# Designing a minibinder against a DUF4248 protein

The target is a DUF4248 domain-containing protein from Parabacteroides johnsonii.

Target sequence: MQEATFRIRPYSKRELASLYFPETPTIDSTVSNLRLWIKRNGEVSEKLRETGYRTHSKIFTLRQVRILVEIFGEP

Starting binder: MLSKKEKKELKKILKKLLKKLKKLYKKNKKSGDEEELADKVVAIMVKNYDKHLELFEIFEEENPDIMQAMQDRPSGNLENVIKAIEKYINQ

All structures and outcomes here are computed predictions, and real binding may differ.

## 1. A38L+E57R

Binder Ala38 rests against target Lys58 and Ile59, while binder Glu57 touches target Leu62 and forms a salt bridge with Arg66. Does predicted binding survive A38L+E57R intact?

Result: No, it weakens sharply, and no reliable pose emerges. Leucine may crowd a tight spot, or the new arginine may repel target Arg66.

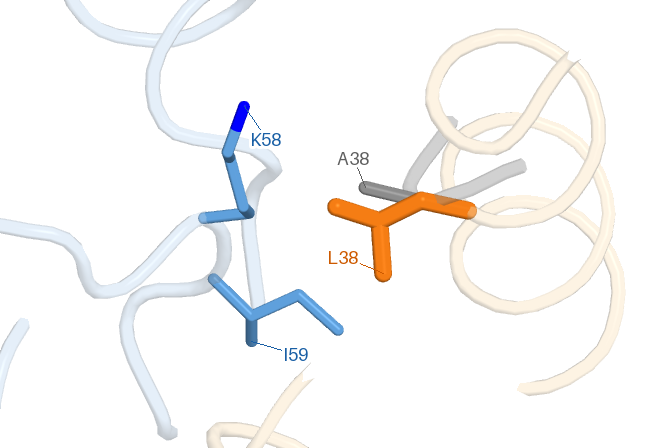
A38L beside target Lys58 and Ile59, with the old side chain gray, the new one orange and target residues blue. Here and below, any dashes link polar atoms that lie close in one sampled model; some don't hold up in repeat predictions, and the text doesn't count them.

## 2. A38Q+D50Q

Binder Ala38 sits by target Lys58 and Ile59, and binder Asp50 pairs with target Arg7. True or false: A38Q+D50Q would favor binding over the baseline.

Result: False; it is predicted to disfavor binding. The pose is uncertain, but added bulk at 38 or lost charge at 50 could be responsible.

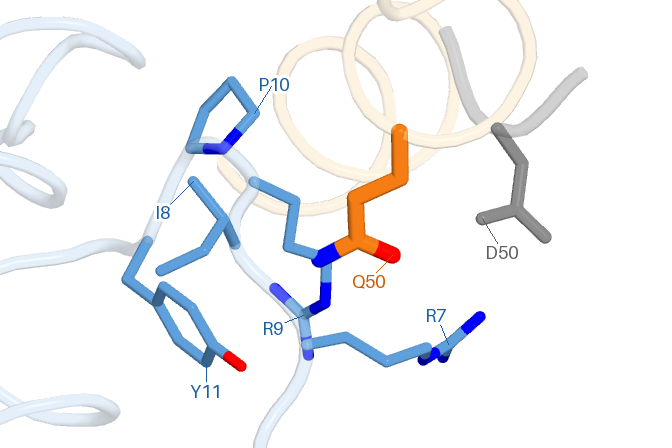
D50Q, overlaid on the earlier pose, near target Arg7 and Arg9.

## 3. E35R+D72F

Binder Glu35 touches target Arg14 and pairs with Lys58. Binder Asp72 pairs with target Arg54, touches His56 and hydrogen-bonds to Ser57. Does E35R+D72F strengthen, weaken or preserve binding?

Result: Preserves it, by this estimate. Binder Arg35 makes no lasting contact, and Phe72 leans on target Arg54. Both salt bridges appear dispensable, perhaps offset by new packing from binder Val42, Met45 and Val46.

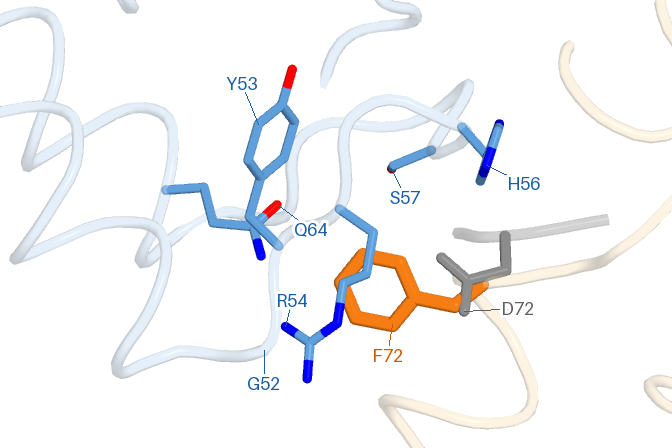
D72F near target Arg54, His56 and Ser57.

## 4. E36A+M67I

Binder Glu36 grazes target Arg14, and binder Met67 lies against target Thr61. What's the verdict on E36A+M67I?

Result: Neutral, with predicted binding about unchanged. Alanine still grazes target Arg14 and isoleucine still meets Thr61, suggesting that neither site needs its original side chain.

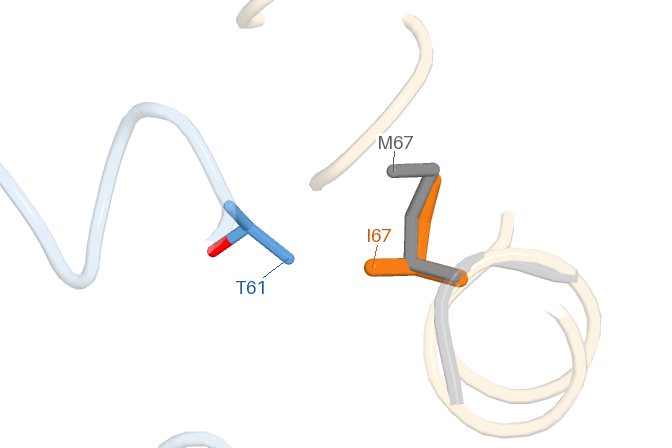
M67I beside target Thr61.

## 5. E61K

Binder Glu61, in helix 3, has no lasting target contact. Is E61K a gain-of-affinity substitution?

Result: No, predicted affinity is about the same. Lysine only brushes target Arg63, probably too lightly for the reversed charge to matter.

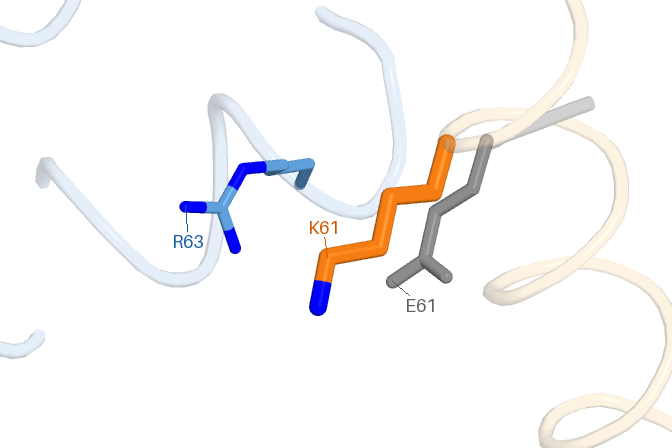
E61K near target Arg63.

## 6. E36A+Q68A

Binder Glu36 skims target Arg14, and binder Gln68 touches target Gly52, hydrogen-bonding to its backbone. Does modelled binding survive E36A+Q68A?

Result: Yes, essentially intact. Binder Ala68 loses the contact, but Gln71 moves from target Lys58 and Ile59 toward Gly52, Tyr53 and Ser57, which may compensate.

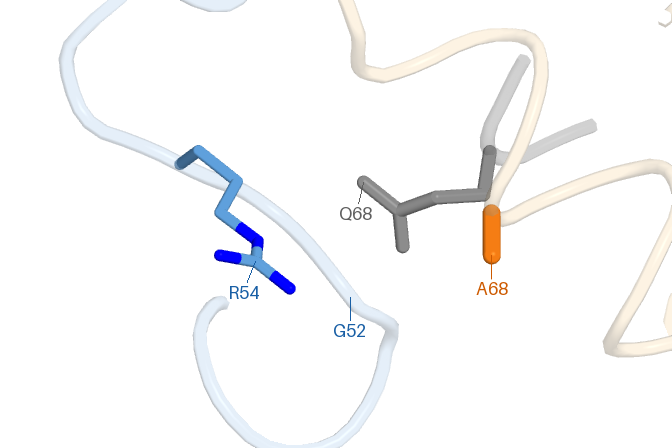
Q68A near target Gly52 and Arg54.

## 7. Y49R+E57D

Binder Tyr49 lies on target Pro10, and binder Glu57 reaches target Leu62 and Arg66. True or false: Y49R+E57D would favor binding.

Result: False; predicted binding is much weaker, with no dependable pose. Arginine puts charge against a nonpolar proline, and the shorter aspartate may not reach target Arg66. Either could explain the loss.

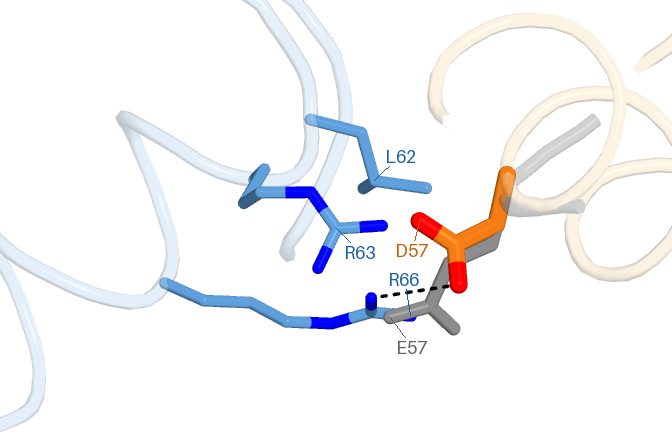
E57D near target Leu62 and Arg66.

## 8. D39N+V42I

Binder Asp39 hydrogen-bonds to target Ser12 and pairs with Arg14. Binder Val42 nestles against target Tyr11, Ser12 and Ile59. Does D39N+V42I strengthen, weaken or preserve binding?

Result: Weakens it greatly, by this estimate, leaving the pose unresolved. Asparagine cannot form the salt bridge, and isoleucine may overfill a snug site; their effects cannot be separated.

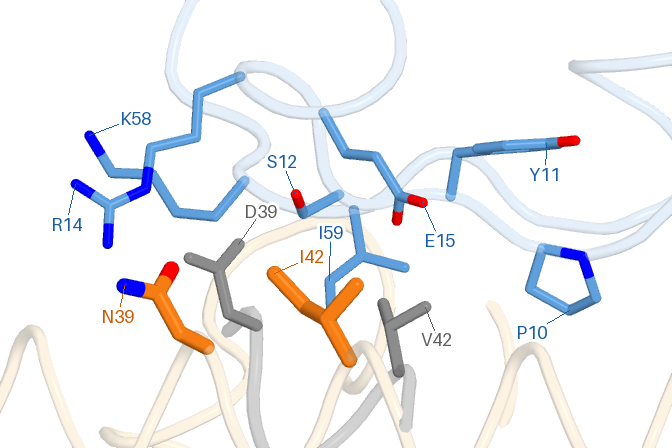
D39N+V42I, overlaid on the earlier pose, near target Tyr11, Ser12, Arg14 and Ile59.

## 9. E60D+P74K

Binder Glu60 touches target Leu62 and hydrogen-bonds to its backbone, while binder Pro74 rests on target Lys58. What's the verdict on E60D+P74K?

Result: Unfavorable, with weaker predicted binding and an uncertain pose. Aspartate may be too short for the hydrogen bond, or lysine may loosen the binder's loop and repel target Lys58.

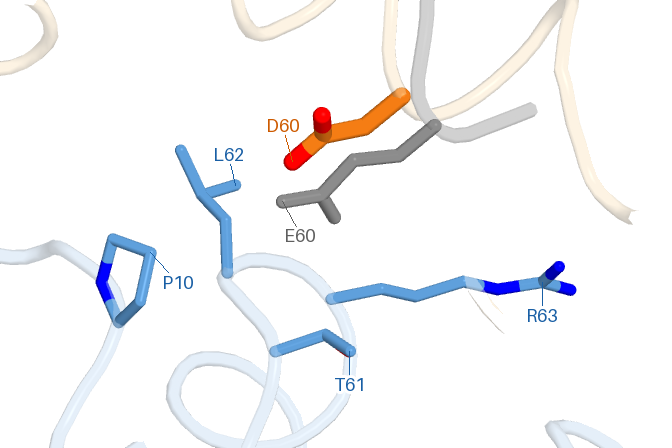
E60D near target Thr61 and Leu62.

## 10. L53I

Binder Leu53, in helix 3, meets target Leu62. Is L53I a gain-of-affinity substitution?

Result: No, computed affinity hardly moves. Isoleucine keeps the contact, presumably because it offers the same nonpolar volume.

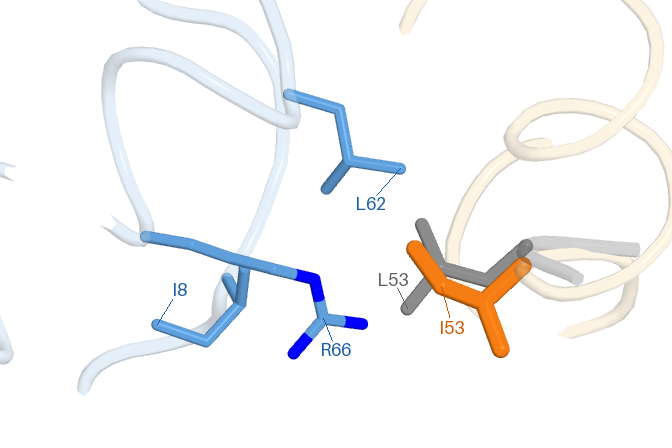
L53I near target Ile8, Leu62 and Arg66.

## 11. L53F+M70R

Binder Leu53 contacts target Leu62, and binder Met70 grazes target Ile59. Does predicted binding survive L53F+M70R intact?

Result: No, it falls steeply, and no convincing pose remains. The rigid ring may fit poorly, or arginine may be unwelcome near the hydrophobic target Ile59.

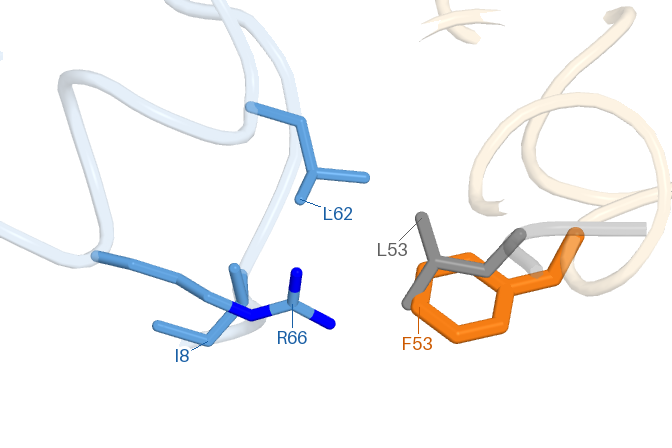
L53F near target Ile8, Leu62 and Arg66.

## 12. Y49M

Binder Tyr49, in helix 2, rests on target Pro10. True or false: Y49M would favor binding.

Result: True, in the prediction, and this variant becomes the baseline. Methionine touches both target Pro10 and Ile59. The pose shifts: binder Met45 and Val46 also reach target Ile59, while binder Glu35 and Ala38 lose contacts. Broader hydrophobic packing probably outweighs those losses.

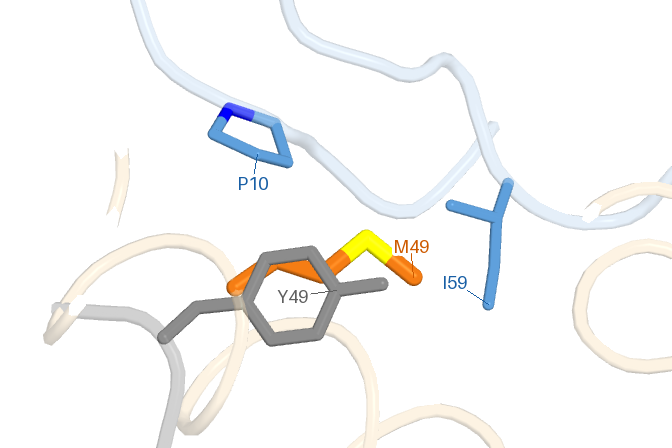
Y49M by target Pro10 and Ile59, with the old binder overlaid on the new pose.

## 13. M45I

Binder Met45 now lies against target Ile59. Does M45I strengthen, weaken or preserve binding?

Result: Strengthens it, by this estimate, so M45I joins the baseline. Isoleucine touches the same residue, so the contacts do not explain the gain. A less flexible side chain may cost less to hold in place.

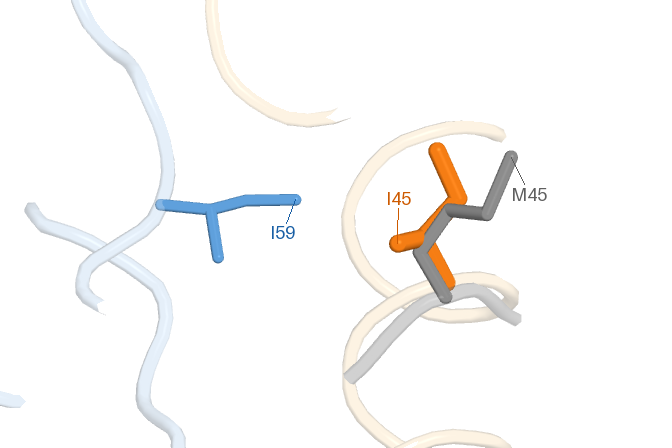
M45I beside target Ile59.

## 14. L10M+M49W

Binder Leu10, in helix 1, has no lasting target contact. Binder Met49 keeps a steady one with target Pro10. What's the verdict on L10M+M49W?

Result: Favorable: predicted binding improves, and both substitutions enter the baseline. Tryptophan spans target Pro10, Ile59 and Thr61, while binder Met10 stays off the interface. The broad ring is the likelier cause, though it is not tested alone.

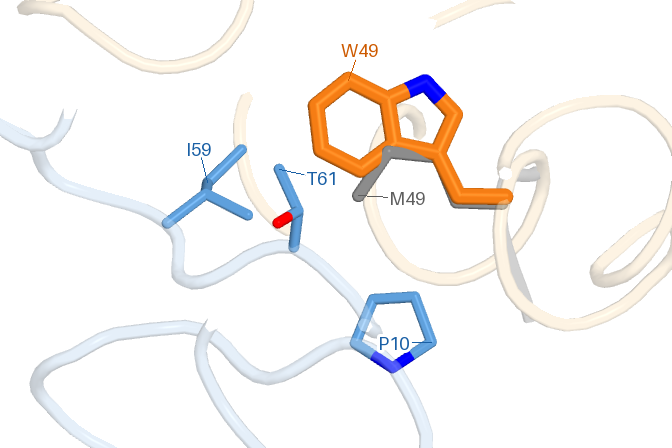
M49W with target Pro10, Ile59 and Thr61.

## 15. D39E+L53M

Binder Asp39 pairs with target Arg14, and binder Leu53 now touches target Arg9, Pro10 and Leu62. Is D39E+L53M a gain-of-affinity pair?

Result: No, expected affinity is about unchanged. Both new residues keep these contacts, suggesting that an acid at 39 and a medium-sized nonpolar chain at 53 suffice.

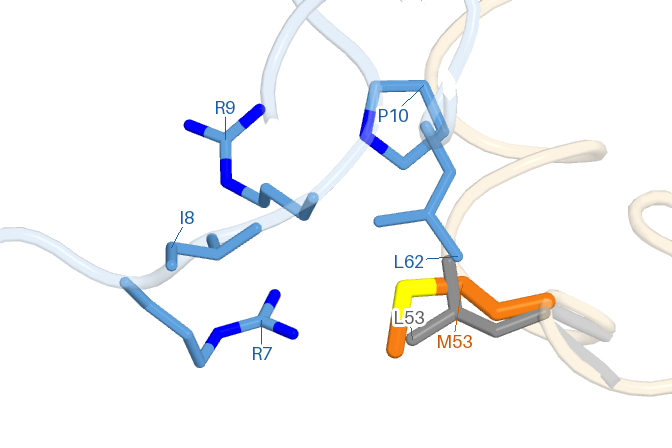
L53M near target Arg9, Pro10 and Leu62.

## 16. E60Y

Binder Glu60 now touches and hydrogen-bonds to target Thr61. Does modelled binding survive E60Y intact?

Result: No, it weakens greatly. Tyrosine touches target Thr61 but loses the hydrogen bond. Binder Ile45 and Val46 leave target Ile59, while binder Glu35 and Ala38 regain earlier contacts. Glutamate may therefore anchor the more favorable pose.

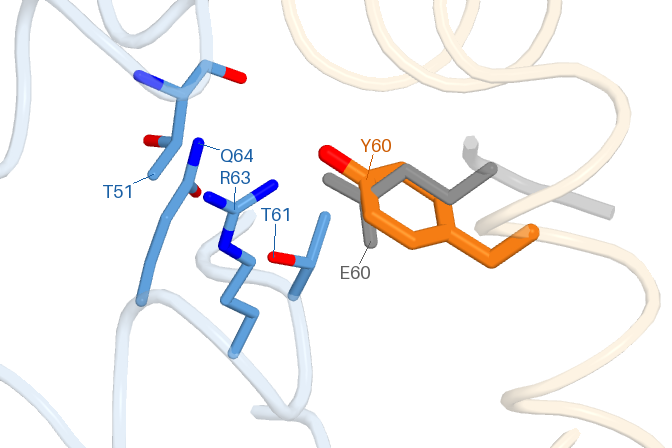
E60Y near target Thr61, Arg63 and Gln64.

## The best design

Variant 14, carrying L10M+M45I+Y49W relative to the start, is the best. It is predicted to bind far better than the starting binder, with a confidently modelled interface.

Final sequence: MLSKKEKKEMKKILKKLLKKLKKLYKKNKKSGDEEELADKVVAIIVKNWDKHLELFEIFEEENPDIMQAMQDRPSGNLENVIKAIEKYINQ

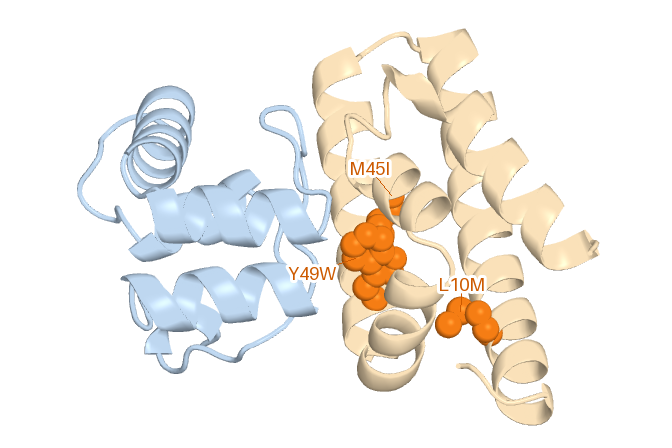
The final complex, with the target pale blue, the binder pale orange and the changed side chains as orange spheres.

## What this target wants

The predictions favor a hydrophobic core over target Pro10, Tyr11 and Ile59, supplied by binder Val42, Ile45, Val46 and Trp49. Beside it, binder position 53 accepts leucine, isoleucine or methionine against target Leu62.

They also favor acids facing the target's arginines: binder Asp39 or Glu39 for Arg14, Asp50 for Arg7 and Arg9, and Glu57 for Arg66. Binder Glu60 is best kept for its hydrogen bond. Binder positions 35, 36, 61, 67, 68 and 72 tolerate the substitutions tried.

The clearest thing to avoid is tyrosine at binder position 60. Evidence from pairs of substitutions also cautions against enlarging binder residues 38 or 42, neutralizing 39 or 50, shortening 57 or 60, and placing phenylalanine at 53 or positive charge at 49, 57, 70 or 74.